# Reshaping a minibinder for a SpoVT-AbrB domain protein

The target was a SpoVT-AbrB domain-containing protein from Candidatus Diapherotrites.

Target sequence: MDSTNLKIDSKGRIMLPKSFRESLGIKTGENLCLELDKTNERLLLFPIEKTGRKLLITLKDVSGSLSKVARILADNHVDLIYTESRSVKRKKEAVWIVVADFSNADLNKIKKDLKKDKDIIKVSFEKMN

Starting binder: MKKLTYVDVLELVEARARDLLGIDDDEPVDISVRKYRGRVRNADGEIEEADVYEVTLKSDDKRVEIIIPAN

Structure prediction before any mutation:
């Protein structure tokens, strides 16, 4: 529907059209999250609050593991924007990437809740700076 | 009627992914979910704004895309 062609310059930069910035409420100086969605061969760009974060979870690739993590996040008032899971070892491990608004959440409590689960192997948050 | 949450969507797609792709229960699946605000038709036939879940399921060369409105 709304679309435009952009040129990337020699430094790898593009300009976000003013109308797109206004439609998404993007203002000068605000943070944006850029995700490479390799599964769909696209870039996803999200406006994100100062407290928005990316959460990386390594988990056992067993039935119900993603649903369990989703329940923990929802119970901690996390507002999901984008998520992707990728199998890294067939039938053994997957990595789950969550981009979300954590402004109403306690990150330490989330870590504690996730680490209680035996199917979760590793949990890390990526900082904006 | 209760609106779907991302937990409801992930529970549904995790349970149905392999069947929807037509693969064995032990095959790996990549799941992608994006949430956005969209204009969707409600039960009365009227257009309203609601959360929309765009789901992509992928395994090897097989791919399924599903649009799930929350309303």
């Amino acid at each position: 529907m709304d679309s435009t062609n952009l040129k990337i310059d020699s430094k790898g930069r593009i300009m976000l059209p003013k109308s797109f910035r206004e439609s998404l409420g993007i203002k000068t100086g605000e943070n944006l999250c850029l995700e490479l969605d390799k599964t769909n061969e696209r870039l996803l760009l999200f406006p994100i609050e100062k407290t928005g974060r990316k959460l990386l979870i390594t988990l056992k690739d067993v039935s119900g593991s993603l649903s369990k993590v989703a329940r923990i996040l929802a119970d901690n008032h996390v507002d999901l924007i984008y998520t992707e899971s990728r199998s890294v070892k067939r039938k053994k491990e997957a990595v789950w990437i969550v981009v979300a608004d954590f402004s109403n959440a306690d990150l330490n409590k989330i870590k504690k809740d996730l680490k209680k689960d035996k199917d979760i192997i590793k949990v890390s948050f990526e900082k904006m700076n | 009627m209760k609106k779907l949450t991302y937990v409801d969507v992930l529970e549904l797609v995790e349970a149905r992914a392999r069947d929807l792709l037509g693969i064995d229960d032990d095959e790996p699946v990549d799941i992608s979910v994006r949430k956005y605000r969209g204009r969707v038709r409600n039960a009365d036939g009227e257009i309203e704004e609601a959360d929309v879940y765009e789901v992509t399921l992928k395994s090897d060369d097989k791919r399924v895309e599903i649009i799930i409105p929350a309303n």

Every structure here was predicted, and every binding outcome was inferred from those models rather than measured.

## Round 1: Arg34

The first change put tryptophan in place of Arg34, on the binder's first strand, where it sat near the target's similarly charged Arg42. Predicted binding improved, and this design became the reference, the one to build on and compare against. Trp34 rested against target Phe46, while binder Glu27 lost its salt bridge to target Arg90. Trading charge repulsion for aromatic packing probably explained the gain.

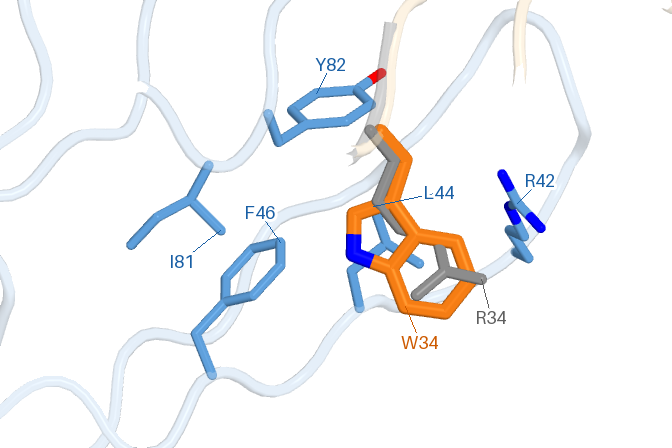
Tryptophan (orange) in place of Arg34 (gray), with target residues including Arg42, Leu44 and Phe46 in blue. In every panel, a dashed line is a polar contact in that particular model; the description keeps to bonds found in a majority of the models.

## Round 2: Tyr6

On the binder's first helix, phenylalanine went in place of Tyr6, which had touched target Ala70, Ala74 and Leu80 and hydrogen-bonded to the backbone of Ala74 and Val78. The design ranked better and became the reference. Phe6 lay against target Leu80, Ile81 and Thr83, and binder Leu10 and Ile31 reached target Leu66. Losing the hydroxyl may have freed the ring to find a snugger hydrophobic seat.

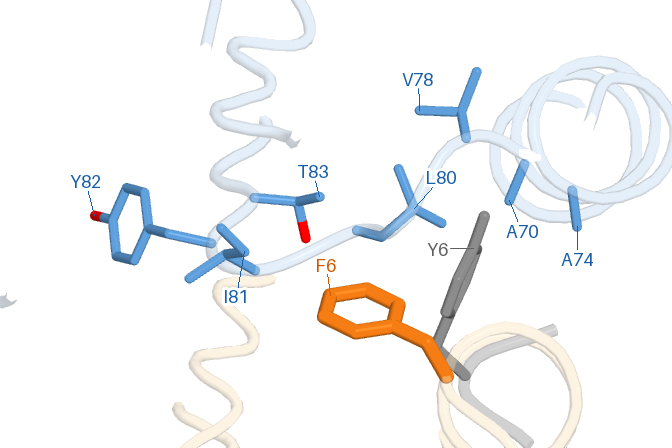
Phenylalanine in place of Tyr6, with target Ala70, Ala74, Leu80, Ile81 and Thr83.

## Round 3: Val33 and Lys35

The first strand received isoleucine in place of Val33 and arginine in place of Lys35. Valine had paired with the backbone of target Thr83; lysine had formed a salt bridge with target Asp79 and bonded to the backbone of Leu80 and Ile81. The result was a predicted gain, and both changes stayed. Those interactions persisted, and Arg35 added packing against target Ile81. That may have helped, though neither change was tested alone.

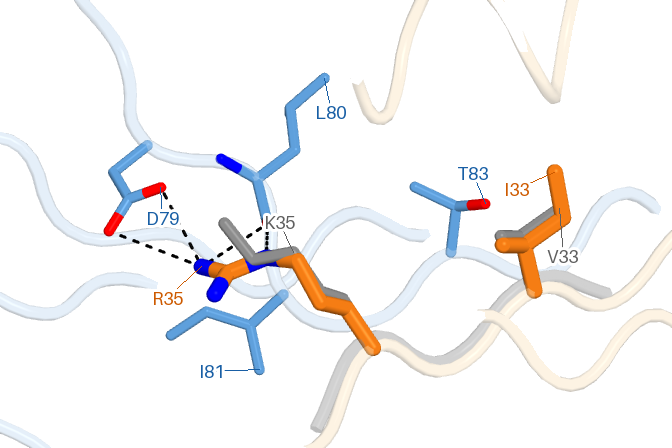
Isoleucine in place of Val33 and arginine in place of Lys35, with target Asp79, Ile81 and Thr83.

## Round 4: Glu27 and Ile33

Next came asparagine in place of Glu27, a loop residue now without a stable partner, and methionine in place of Ile33, which paired with target Thr83. Predicted binding was reduced, so the reference stood. The backbone pairing survived and Asn27 gained a hydrogen bond to target Arg90, leaving no obvious culprit among the contacts. Methionine may have supported the strand less well than beta-branched isoleucine.

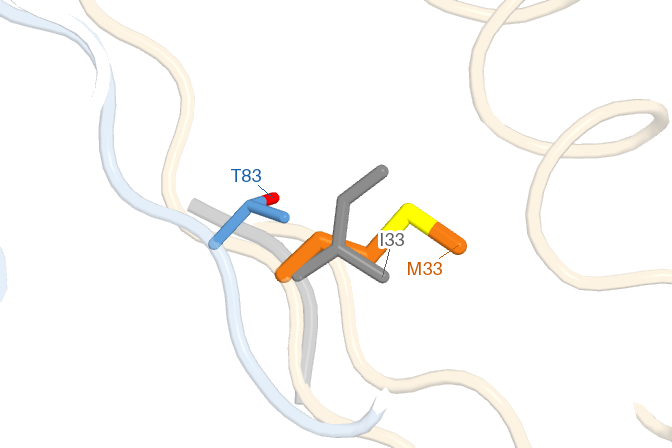
Methionine in place of Ile33, beside target Thr83.

## Round 5: Lys58 and Arg63

This round put methionine in place of Lys58 on the second strand and phenylalanine in place of Arg63 on the third. Lysine had leaned on target Thr39, and arginine had hydrogen-bonded to target Asn40. The pair ranked far worse and was dropped. Met58 only grazed target Asn40, and Phe63 found no lasting contact. Hydrophobic replacements at one or both positions probably suited this polar target loop poorly.

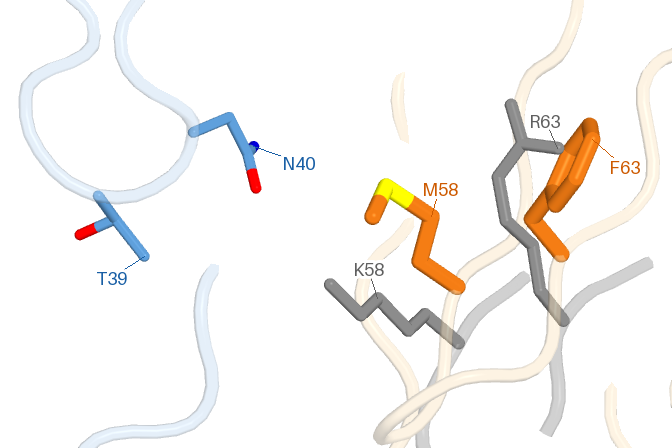
Methionine in place of Lys58 and phenylalanine in place of Arg63, with target Thr39 and Asn40.

## Round 6: Asp26

Glutamate went in place of Asp26, a binder loop residue that brushed target Lys91. Predicted binding was essentially unchanged, and the reference kept aspartate. The longer side chain offered the same charge and the same marginal contact, which likely explained the tie.

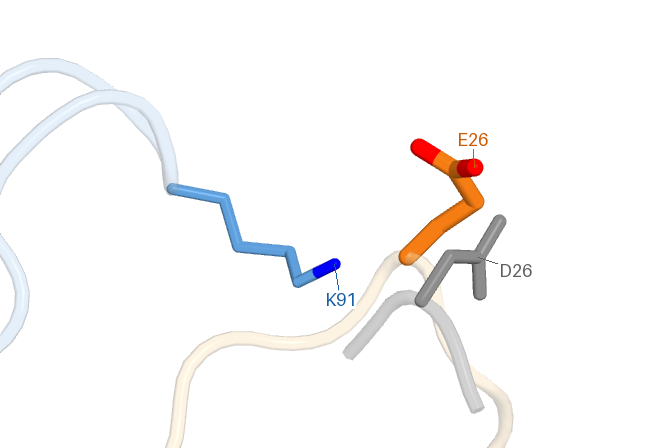
Glutamate in place of Asp26, near target Lys91.

## Round 7: Glu14 and Glu54

The binder took arginine in place of Glu14 and alanine in place of Glu54. From the first helix, Glu14 had hydrogen-bonded to the target backbone from Gly64 through Ser67 and to the Ser67 side chain. Glu54, on the second strand, had formed a salt bridge with target Arg42.

A large predicted loss followed, and neither change was kept. Those polar interactions vanished, leaving Arg14 against target Leu66. Glutamate had probably capped the start of a target helix, where exposed backbone NH groups favor a negative charge, though the missing salt bridge could also have mattered.

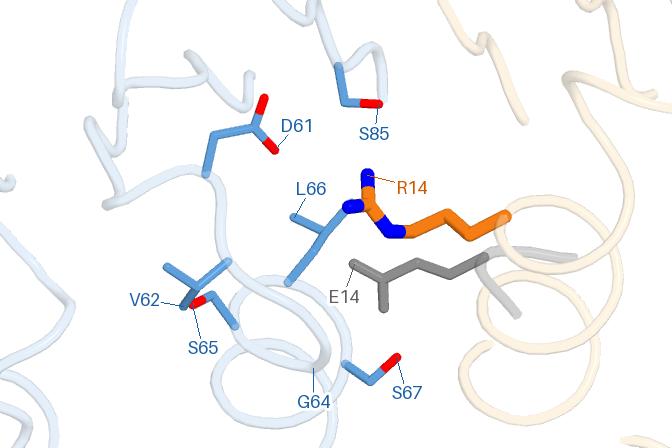
Arginine in place of Glu14, with target Gly64, Ser65, Leu66 and Ser67.

## Round 8: Arg18

Histidine was tried in place of Arg18, a first-helix residue with no consistent target contact. The design ranked about level with the reference and was set aside. His18 found no partner either, which may explain the indifference, although binder Glu11 lost its packing against target Ser67 and binder Glu14 its bond to target Ser65.

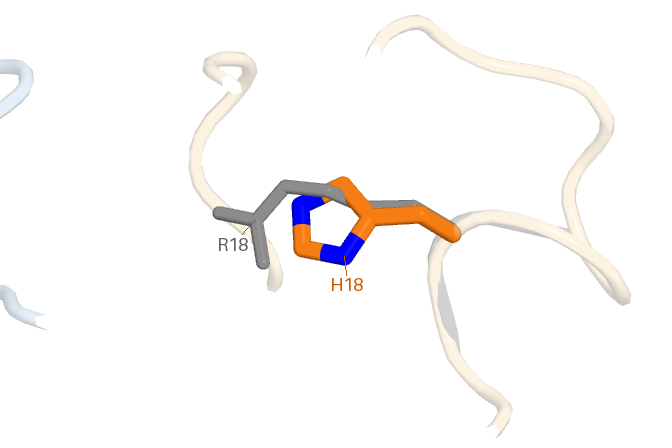
Histidine in place of Arg18, with no target residue near enough to draw.

## Round 9: Glu27 and Arg35

Valine in place of Glu27, still unengaged in its loop, accompanied glutamate in place of Arg35, which contacted target Asp79, Leu80 and Ile81. Predicted binding was sharply reduced, and both were discarded. Val27 made no lasting contact. Glu35 kept its backbone pairing with target Ile81 but set a negative charge beside Asp79. Turning a salt bridge into repulsion was the likelier cause.

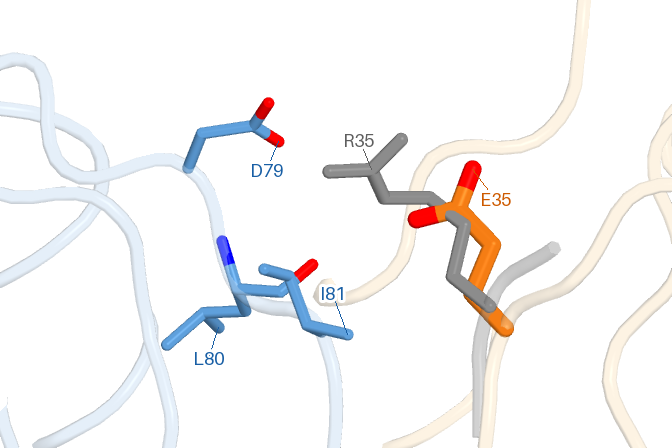
Glutamate in place of Arg35, with target Asp79, Leu80 and Ile81.

## Round 10: Glu14

Serine went in place of Glu14, the hydrogen-bonding partner of target Gly64 through Ser67. This ranked worse, so glutamate stayed. Ser14 merely skimmed target Leu66, and the hydrogen bonds were gone. Although polar, serine is uncharged and was probably too short to cap the target helix.

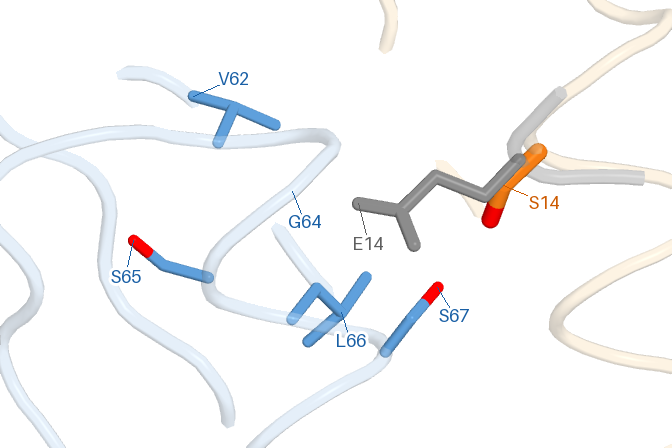
Serine in place of Glu14, with target Gly64 through Ser67.

## Round 11: Phe6 and Ile31

The changes were tryptophan in place of Phe6, which touched target Leu80, Ile81 and Thr83, and leucine in place of Ile31, a first-strand residue paired with target Ser85. They brought a predicted loss and were not retained.

Trp6 contacted target Ala70, Leu73, Ala74 and Leu80 and bonded to the Val78 backbone, much as tyrosine had. Leu31 kept the pairing but lost a further bond to target Ser85. Either the ring's shift or leucine's weaker preference for strands could have been responsible.

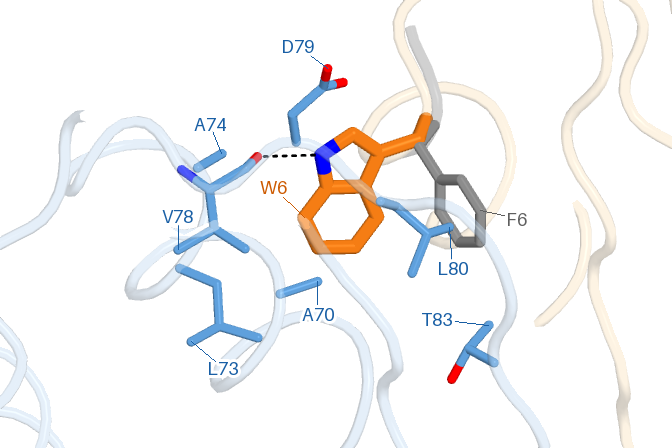
Tryptophan in place of Phe6, with target Ala70, Leu73, Ala74, Val78 and Leu80.

## Round 12: Asp30

On the first strand, asparagine went in place of Asp30, which hydrogen-bonded to the backbone of target Ser87. Predicted binding held about steady, and the reference remained. Asn30 gave up that bond and lay against target Arg86, apparently an even trade.

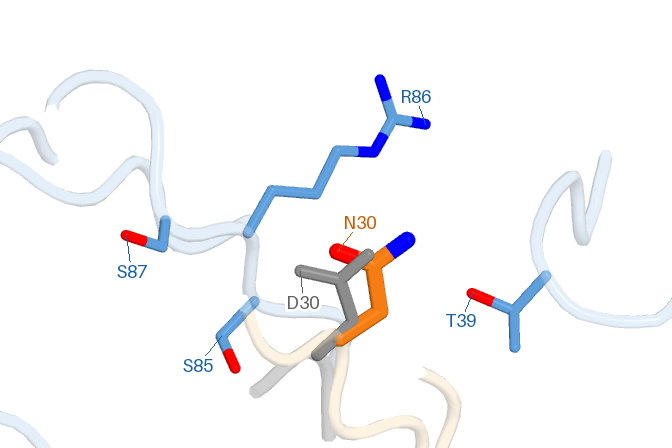
Asparagine in place of Asp30, with target Ser85, Arg86 and Ser87.

## Round 13: Ile33

Tyrosine was placed on the first strand in place of Ile33, the backbone partner of target Thr83. The design ranked far worse and was rejected. Its placement on the target was too uncertain for contacts to be read. One possibility is that the bulky ring did not fit where the two strands met.

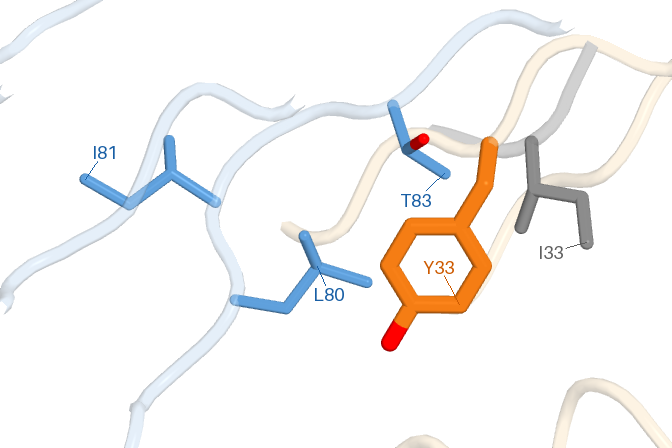
Tyrosine in place of Ile33, with target Leu80, Ile81 and Thr83.

## Round 14: Asp30 and Thr56

This round combined serine in place of Asp30, which bonded to target Ser87, with isoleucine in place of Thr56, a second-strand residue that touched target Thr39 and hydrogen-bonded to Asn40. Predicted binding improved, and both entered the reference.

Ser30 made only glancing contacts, Ile56 nestled against target Asn40, and binder Arg63 lost its bond to that residue. Binder Trp34 reached target Ile81, and binder Lys58 bonded to the backbone of target Thr39. The sheet may have settled more favorably, but neither change could be credited alone.

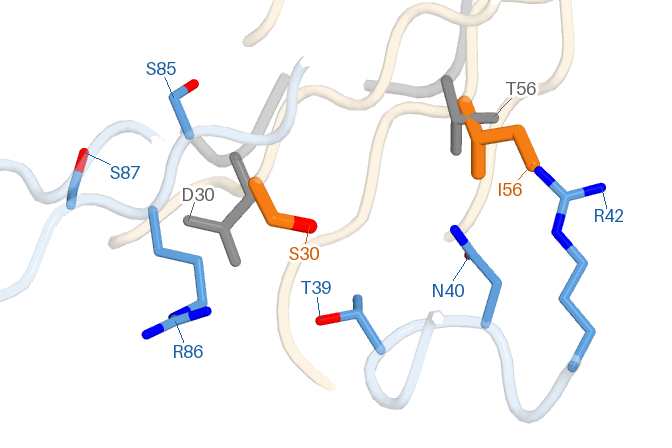
Serine in place of Asp30 and isoleucine in place of Thr56, with target Thr39, Asn40, Arg86 and Ser87.

## Round 15: Ile31 and Ile33

Threonine in place of Ile31 and leucine in place of Ile33 altered the backbone partners of target Ser85 and Thr83. The outcome was a predicted loss, so both isoleucines stayed. The pairings held, but Leu33 now pressed on target Thr83, while binder Phe6 moved from target Ile81 and Thr83 toward Ala70, Leu73 and Ala74. Leucine may have displaced the ring, or threonine may have weakened nearby hydrophobic packing.

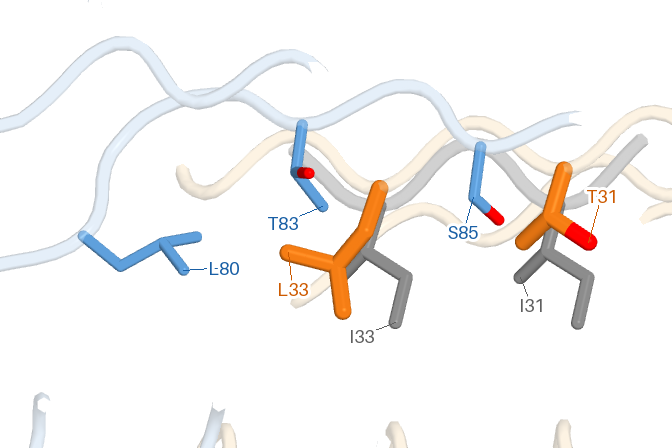
Threonine in place of Ile31 and leucine in place of Ile33, with target Leu80, Thr83 and Ser85.

## Round 16: Asp8 and Pro28

Serine went in place of Asp8 on the first helix, and valine in place of Pro28 in a loop. The originals had lightly contacted target Arg71 and Ser87, respectively. Predicted binding was reduced, and the pair was dropped. Ser8 lost touch, while Val28 met target Ser87 and Arg90 and binder Asp26 formed a salt bridge with target Lys91. These contacts did not explain the loss; proline's rigidity or aspartate's charge may have mattered.

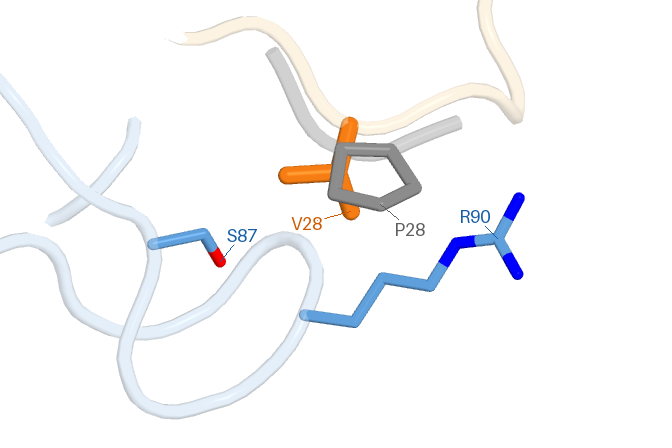
Valine in place of Pro28, with target Ser87 and Arg90.

## Round 17: Glu14

Lysine was tested in place of Glu14, which still bonded to target Gly64 through Ser67. The predicted loss was large, and the reference stood. Lys14 touched target Leu66 but made none of those hydrogen bonds. Its charged amine cannot accept them, and a positive charge was probably unwelcome at the start of a helix.

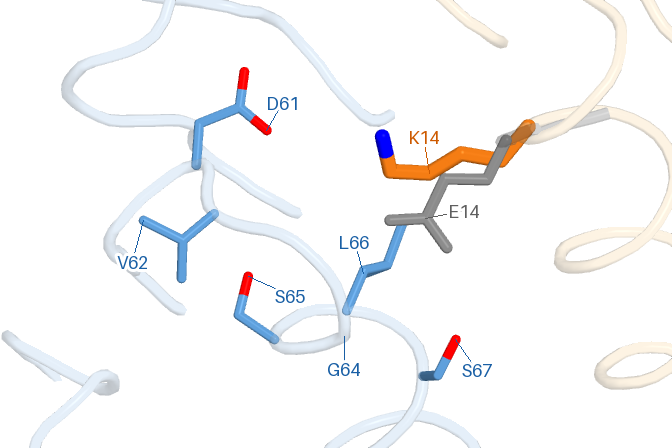
Lysine in place of Glu14, with target Asp61, Val62 and Gly64 through Ser67.

## Round 18: Asp25

Glutamate went in place of Asp25, a loop residue with no regular target partner. Predicted binding was effectively unchanged, and the change was not adopted. Glu25 was equally unengaged, suggesting that this position lay outside the working interface.

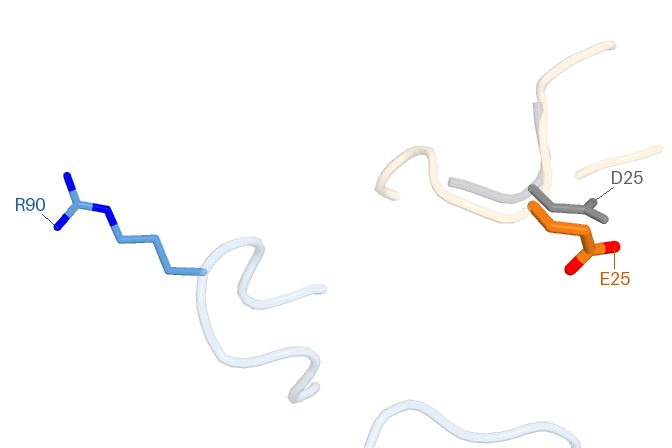
Glutamate in place of Asp25, with target Arg90.

## Round 19: Asp26

Glutamate was tried again in place of Asp26, which in this reference grazed target Arg90. It ranked about the same and was left out. Glu26 had no persistent contact, so that faint touch had probably contributed little.

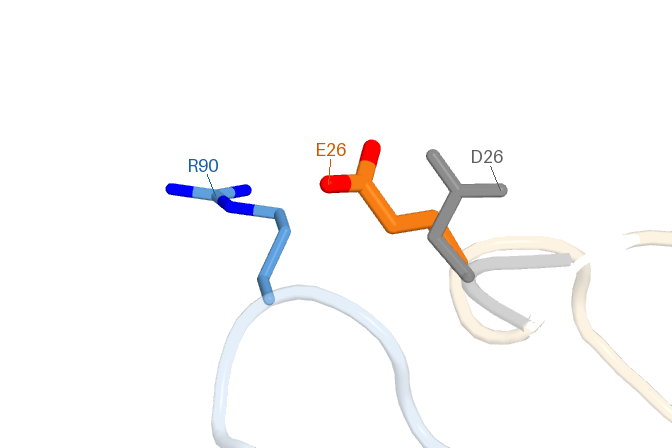
Glutamate in place of Asp26, with target Arg90.

## What this target wants from a binder

The best design came from round 14, carrying Phe6, Ser30, Ile33, Trp34, Arg35 and Ile56. It ranked far better than the start, and its interface was predicted with confidence.

Final binder: MKKLTFVDVLELVEARARDLLGIDDDEPVSISIWRYRGRVRNADGEIEEADVYEVILKSDDKRVEIIIPAN

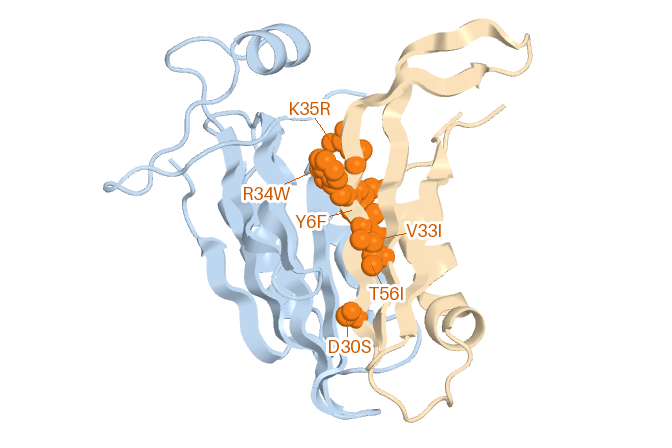
The final complex, with the target pale blue, the binder pale orange and side chains that differ from the start as orange spheres.

The predictions favored a binder strand running along the target's own, with binder Val29, Ile31, Ile33 and Arg35 pairing through their backbones with target Ser87, Ser85, Thr83 and Ile81. Hydrophobic, beta-branched side chains appeared to suit positions 31 and 33. Aromatic packing flanked this pairing: binder Trp34 covered target Leu44, Phe46, Ile81 and Tyr82, while binder Phe6 sat against target Leu80, Ile81 and Thr83. Binder Val7 and Leu10 extended the packing to target Ala70, Leu66 and Trp96.

The clearest polar preference was for glutamate at binder position 14, facing the start of the target helix. The favored design also matched charges, with binder Arg35, Glu11 and Glu54 opposite target Asp79, Arg71 and Arg42, and held binder Ile56 and Lys58 against target Asn40 and Thr39.

The predictions argued against a positive or short side chain at binder position 14 and against tyrosine at 33. Paired changes also cautioned against an acid at 35, tryptophan at 6, and hydrophobic replacements at 58 and 63 together. Lengthening the loop acids at 25 and 26 offered no predicted gain.